The site on this CarD-like/TRCF domain-containing protein from Lachnospiraceae poses a mixed chemical problem. An exposed strand edge offers backbone hydrogen bonds, aromatic and aliphatic side chains lie beside it, and the flanking loops are rich in lysine. A binder must cover the nonpolar surface without stranding polar groups away from water.

Target sequence: MFQKKQYIYSETQGVCRVDNIVTLKTKKRAPVQYYVLQSVFEPQQVSYIPVSGHKVELRELFSTEEAKRLDKSELAKKDYKIQDAVDFVLNREKGKDGTSN

Starting nanobody (VHH): EVQLVESGGGVVQPGGSLRLSCAASGFTFSDYGMSWVRQAPGKGPEWVSSIFGITDAALYADSVKGRFTISRDNSKNTLYLQMNSLRPEDTALYYCARDKAPGAITIRPGGGDHSSQGTLVTVSS

All structures and binding outcomes described here come from computation, and none has been measured. Numbering is sequential along each chain and follows no antibody scheme.

In the starting model, binder Ile105 and Ile107 pair backbone to backbone with target Tyr48 and Val46, while binder Phe52, Ala57 and Leu59 together cover target Leu24, Tyr34 and Tyr48. Every mutation is in the binder, and each variant is made from and compared with the incumbent, the best design so far.

## Variant 1

Phe52→Trp/Ile105→Lys enlarges the ring that rests on target Leu24, Tyr34 and Tyr48 and charges the residue paired with the Tyr48 backbone. The calculation strongly disfavors the combination. No reliable binding geometry emerges, so the cause is uncertain: the indole may be too large, or lysine may support the strand less well than β-branched isoleucine.

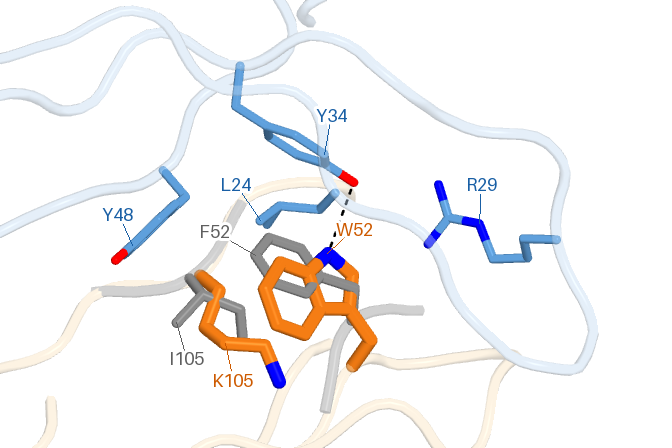
Phe52→Trp/Ile105→Lys, with old side chains in gray, new ones in orange, and target Leu24, Arg29, Tyr34 and Tyr48 in blue. The close-ups each come from a single predicted structure, whose polar contacts are dashed; the description keeps to bonds found in a majority of the models.

## Variant 2

Phe52→Tyr/Leu59→Asn/Ala104→Tyr alters the same ring, a leucine lying against target Tyr48, and an alanine that grazes target Tyr48 and Ile49. The set is predicted to be highly deleterious, and the binder cannot be placed with confidence. Added polarity around Tyr48 or excess bulk at position 104 could be responsible.

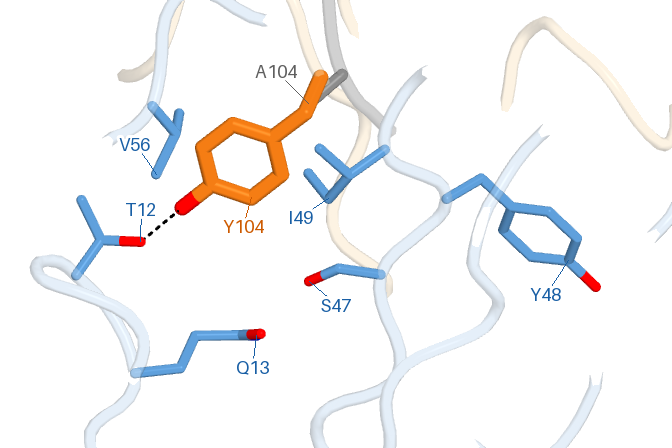
Ala104→Tyr beside target Ser47, Tyr48, Ile49 and Val56.

## Variant 3

Ala104→Lys/Thr106→Tyr replaces the lightly engaged alanine and a threonine that contacts target Gln45 and hydrogen-bonds to Ser47. This variant is inferior by the score. Lys104 meets target Ile49 and His54 and forms a salt bridge with Glu57. Tyr106 spreads over target Thr12, Gln13, Ser47 and Ile49 and hydrogen-bonds to Glu57. Binder Pro102, however, leaves target Lys55, so the new contacts may come at the price of a displaced loop.

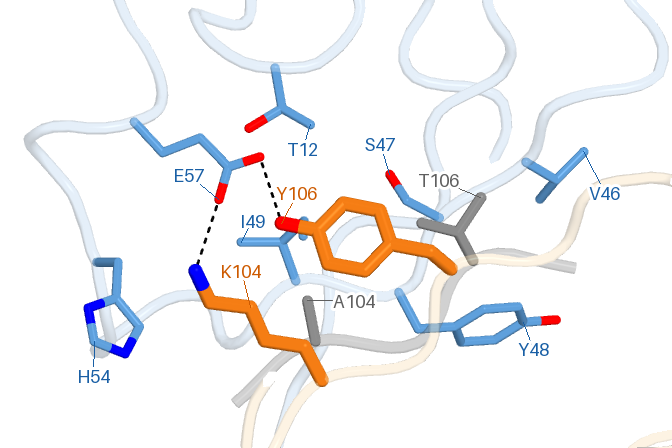
Ala104→Lys/Thr106→Tyr with target Thr12, Ser47, Ile49, His54 and Glu57.

## Variant 4

In Leu59→Trp/Arg108→Lys, the outgoing residues lie against target Tyr48 and Gln45, respectively. The pair is predicted to destabilize the complex severely, and no trustworthy interface remains to inspect. Because lysine preserves the charge, crowding by tryptophan is the more natural suspect, although the two effects are not separated.

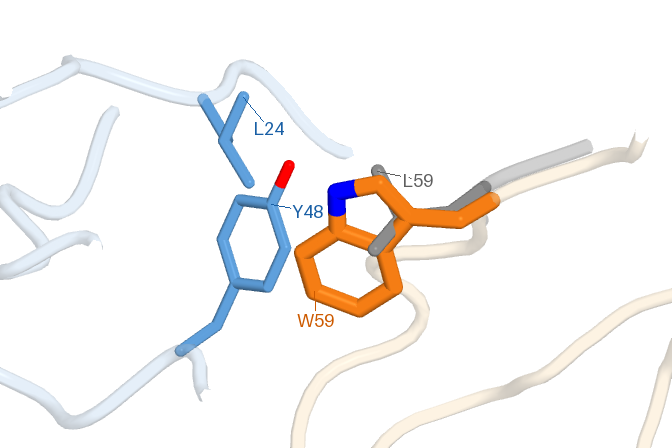
Leu59→Trp near target Leu24 and Tyr48.

## Variant 5

Gly33→Ser/Thr55→Ser/Ala104→Val changes a glycine without a lasting target contact, a threonine touching target Val32, and the alanine near target Tyr48 and Ile49. The variant is favored by the calculation and becomes the incumbent.

Ser55 hydrogen-bonds to target Tyr34, Val104 settles against target Ile49 and Val56, and Ser33 remains unengaged. Binder Asp56 gains a hydrogen bond to the target Lys27 backbone. Binder Leu59 reaches target Leu24 as Phe52 leaves it, and binder Thr106 loses its bond to target Ser47. A compact nonpolar group at 104 and a better-placed hydroxyl at 55 plausibly contribute, but neither can be credited alone.

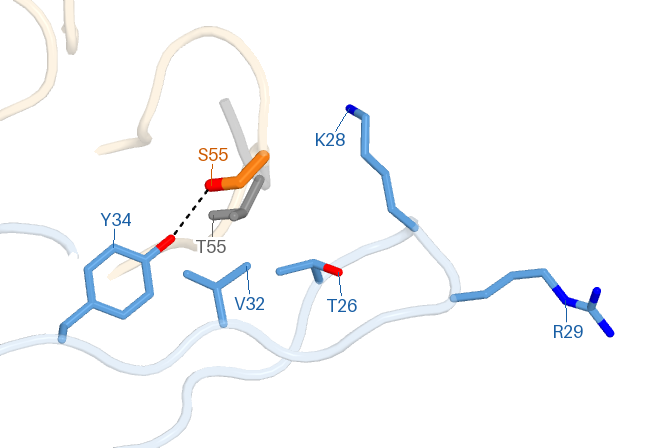
Thr55→Ser among target Thr26, Arg29, Val32 and Tyr34.

## Variant 6

Ser55→Glu/Ala57→Lys puts long, charged side chains in place of the serine bonded to target Tyr34 and the alanine resting on target Leu24. By the score, the result is far inferior to the incumbent. Its binding mode is unresolved, but both positions may be too confined for groups that need room and hydration.

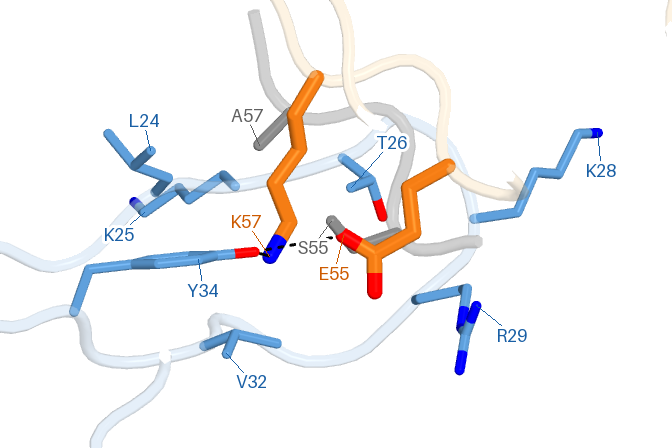
Ser55→Glu/Ala57→Lys with target Leu24, Thr26, Arg29 and Tyr34.

## Variant 7

Ile105→Trp/Arg108→Met exchanges the backbone partner of target Tyr48 and an arginine that now only brushes target Gln44 and Gln45. A large deleterious effect is predicted, with no dependable placement of the binder. Backbone hydrogen bonds need no particular side chain, yet a bulky indole could disturb the conformation that presents them.

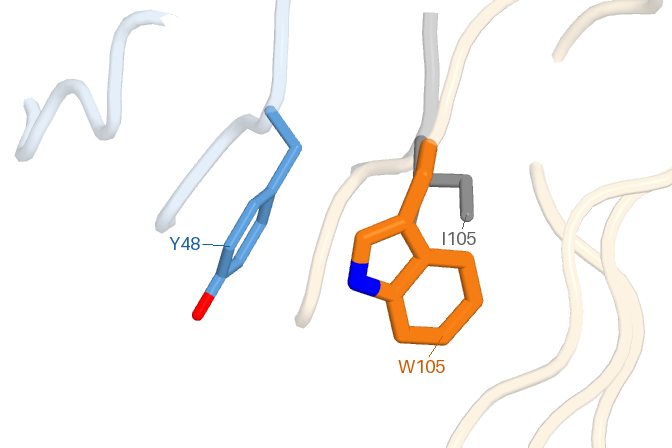
Ile105→Trp next to target Tyr48.

## Variant 8

The mutations are Phe52→Met/Asp56→Asn/Arg108→Tyr. In the incumbent, Phe52 contacts target Tyr34 and Tyr48, Asp56 touches target Lys27 and bonds to its backbone, and Arg108 is peripheral. The calculation disfavors this set. Met52 keeps target Tyr34 but trades Tyr48 for Pro50, Asn56 has no persistent partner, and Tyr108 skims target Gln45. Loss of aromatic packing against Tyr48 is one reasonable explanation.

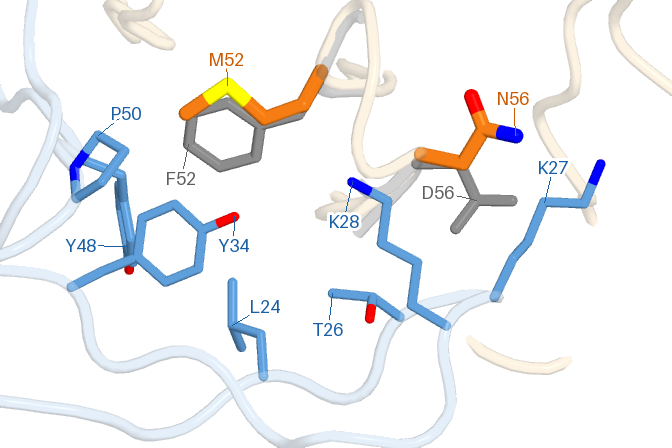
Phe52→Met/Asp56→Asn with target Lys27, Tyr34, Tyr48 and Pro50.

## Variant 9

Ile54→Ser/Gly103→Asp modifies two marginal contacts, the isoleucine near target Lys28 and the glycine near target Tyr48 and Pro50. The pair is predicted to stabilize the complex and is carried forward. Ser54 makes a backbone hydrogen bond with target Arg29, and Asp103 rests on target Pro50. Removing a poorly buried hydrophobic group and adding negative charge near a basic loop may both help, although Asp103 shows no salt bridge.

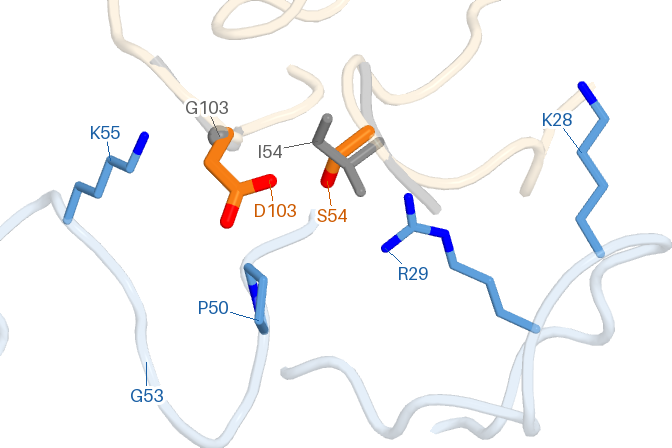
Ile54→Ser/Gly103→Asp with target Lys28, Arg29, Pro50 and Lys55.

## Variant 10

Ser54→Trp/Ser55→Gln/Ile105→Tyr enlarges three residues. Ser54 bonds to target Arg29, Ser55 now sits loosely by target Thr26, Arg29 and Tyr34, and Ile105 pairs with target Tyr48. The variant is heavily disfavored by the calculation. The model settles on no credible arrangement, perhaps because bulk is added to two binding loops at once.

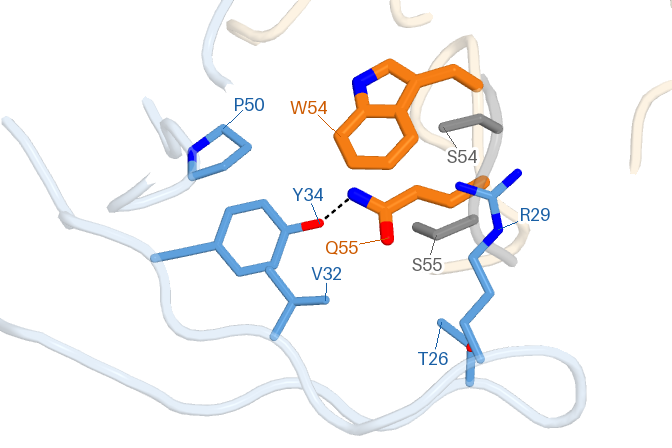
Ser54→Trp/Ser55→Gln near target Thr26, Arg29, Val32 and Tyr34.

## Variant 11

Ser30→Asp/Asp56→Gly adds a carboxylate at a position with no stable target contact and removes one lying against target Lys27. The exchange is predicted to be beneficial, giving a new incumbent. Neither new residue engages the target steadily, so the contacts do not explain the gain. Greater backbone freedom at Gly56 and long-range attraction between Asp30 and the basic loops are only conjectures.

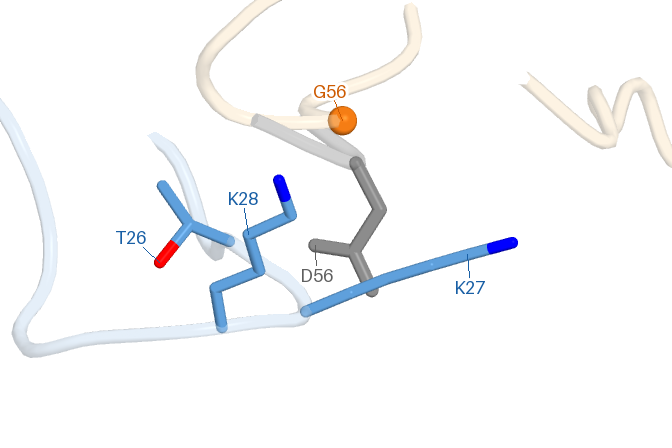
Asp56→Gly beside target Thr26, Lys27 and Lys28.

## Variant 12

Gly56→Asp/Val104→His restores aspartate at the unengaged glycine and replaces the valine seated on target Ile49 and Val56. Marked destabilization of the complex is predicted. Asp56 only grazes target Thr26, Lys27 and Lys28, and His104 retains target Ile49 but not Val56. Binder Asp103 leaves target Pro50, although Thr106 regains its bond to target Ser47. The polar imidazole may fit the aliphatic patch poorly, but the reversion could share the blame.

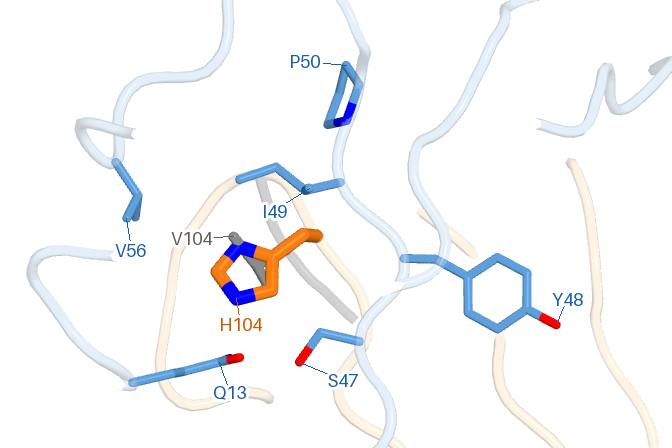
Val104→His with target Tyr48, Ile49, Pro50 and Val56.

## Variant 13

Asp31→Gly/Ile107→Tyr concerns an aspartate that forms a salt bridge with target Lys55 and an isoleucine that pairs with target Val46 while leaning on Tyr48. The score places this variant far below the incumbent. The salt bridge disappears, and Tyr107 keeps the backbone pairing but shifts its packing from Tyr48 to Val46. Binder Pro109 also loses target Gln44. New hydrogen bonds from binder Ser54 and Arg108 to target Arg29 and Gln45 apparently fail to offset these losses.

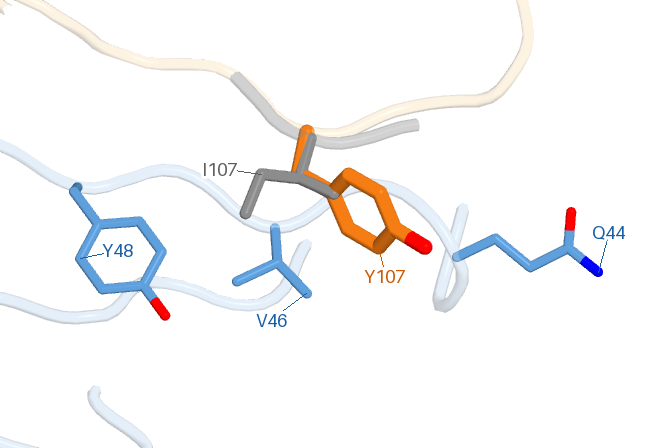
Ile107→Tyr alongside target Gln44, Val46 and Tyr48.

## Variant 14

Leu59→Met/Val104→Asn replaces two branched hydrophobic residues, the first on target Leu24 and Tyr48, the second on target Ile49 and Val56. The calculation disfavors the pair by a wide margin and yields no well-defined complex. An amide is costly to dehydrate against aliphatic carbon, and flexible methionine may cover its patch less effectively than leucine.

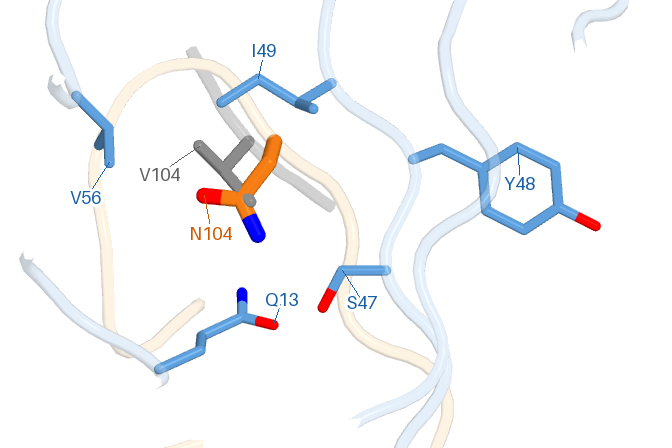
Val104→Asn near target Gln13, Ile49 and Val56.

## Variant 15

Pro102→Ile/Asp103→Tyr changes neighbors that contact target Lys55 and Pro50, respectively. Together they are predicted to be strongly deleterious. Both new side chains lie against Lys55, whose salt bridge with binder Asp31 is lost, while binder Ser54 and Thr106 gain hydrogen bonds to target Arg29 and Ser47. Surrounding the lysine with bulk while depriving it of nearby negative charge is a likely cost, as is losing the rigidity of proline.

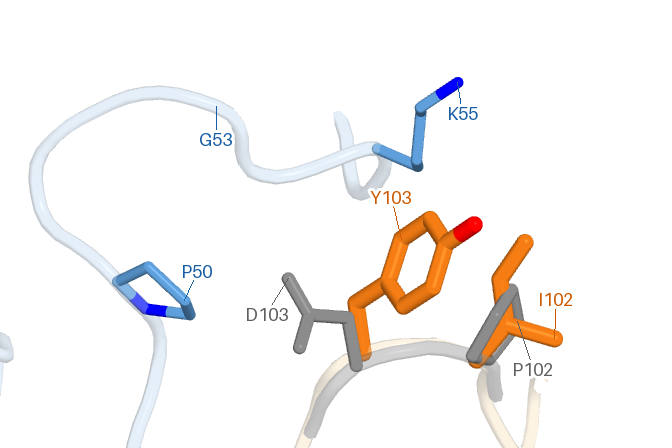
Pro102→Ile/Asp103→Tyr with target Pro50, Gly53 and Lys55.

## Variant 16

Ala101→Val/Ile105→Val enlarges an alanine at the edge of target Thr12 and Val56 and shortens the partner of target Tyr48. The outcome is inferior by the score. Val105 preserves the backbone pairing and Val101 engages Thr12 and Val56, but binder Val104 loses Val56. Binder Phe52 and Thr106 recover their contacts with target Leu24 and Ser47. The valines at 101 and 104 may compete for one surface, though the contacts give no clear verdict.

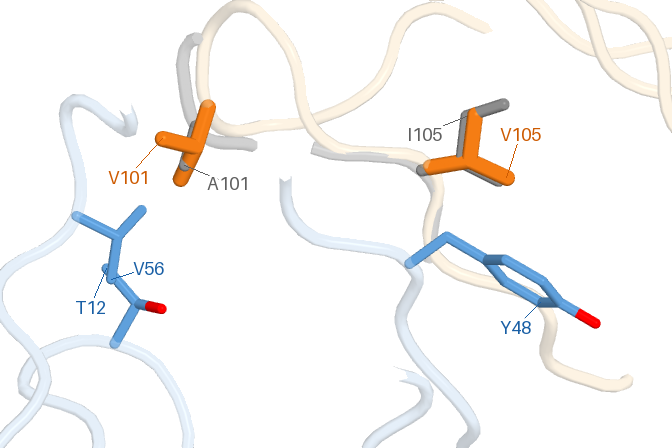
Ala101→Val/Ile105→Val with target Thr12, Tyr48 and Val56.

## Variant 17

Asp31→Ser/Ser55→Thr/Pro109→Asn alters the ionic partner of target Lys55, the serine touching target Thr26 and bonded to Tyr34, and the proline on target Gln44. These mutations are predicted to destabilize the complex. Thr55 keeps the Tyr34 bond, but Ser31 scarcely reaches Lys55 and Asn109 disengages. Binder Pro102 and Arg108 also lose target Lys55 and Gln45, which suggests loosening at both ends of the paired strand.

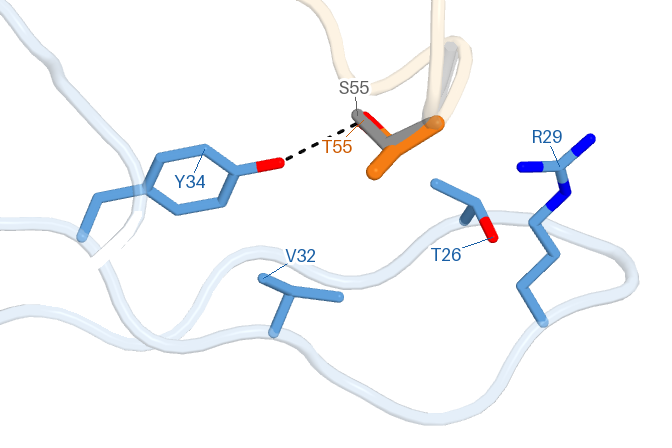
Ser55→Thr among target Thr26, Arg29, Val32 and Tyr34.

## Variant 18

Asp31→Glu/Ile107→Met makes conservative changes to the residue bridging to target Lys55 and the one engaging target Val46 and Tyr48. The variant is disfavored by the calculation. Both replacements keep those interactions, but binder Arg108 and Pro109 lose target Gln45 and Gln44. The longer, more flexible side chains may preserve local chemistry while holding the adjoining segment less precisely.

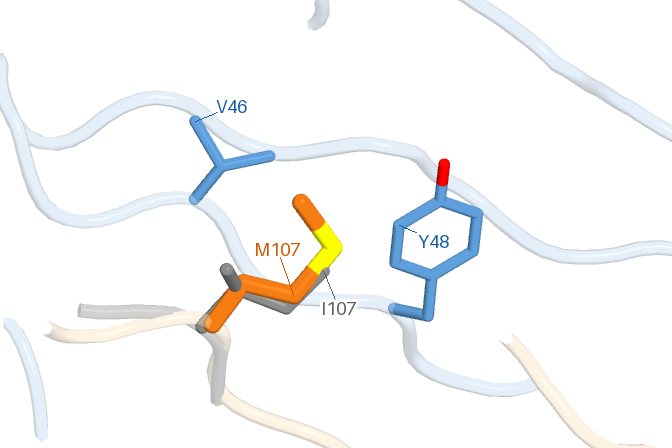
Ile107→Met beside target Val46 and Tyr48.

## Final design and site preferences

The best design is variant 11, which is far superior to the start by the score and has a confidently predicted interface. It carries Ser30→Asp/Gly33→Ser/Ile54→Ser/Thr55→Ser/Asp56→Gly/Gly103→Asp/Ala104→Val.

Final sequence: EVQLVESGGGVVQPGGSLRLSCAASGFTFDDYSMSWVRQAPGKGPEWVSSIFGSSGAALYADSVKGRFTISRDNSKNTLYLQMNSLRPEDTALYYCARDKAPDVITIRPGGGDHSSQGTLVTVSS

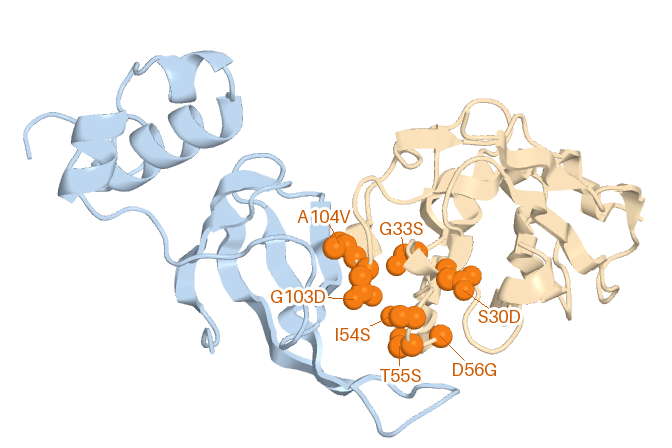
The final complex, with the target in pale blue, the binder in pale orange, and side chains that differ from the start as orange spheres.

Because every variant combines mutations, preferences at single positions are inferences. The predictions favor a binder that extends the target's sheet, with isoleucines at 105 and 107 pairing with target Tyr48 and Val46. Around this pairing they favor closely fitted nonpolar groups: binder Phe52 on target Tyr34 and Tyr48, Ala57 on target Leu24, Leu59 on target Leu24 and Tyr48, and Val104 on target Ile49 and Val56.

At the rim, the preferred side chains are mostly compact. Binder Ser55 supplies a hydrogen bond to target Tyr34, with small residues beside it at 54 and 56. Target Lys55 is met by a short carboxylate at binder position 31 and proline at 102, while binder Asp103 covers target Pro50. Binder Thr106, Arg108 and Pro109 hold the other end of the strand at target Gln45 and Gln44.

The predictions argue against larger aromatics at binder positions 52, 59 and 103 through 107, long side chains at 54, 55 and 57, polar groups at 104, and removal of the acid facing target Lys55. They favor modest changes that preserve the existing fit over extra contacts won by displacing a neighbor.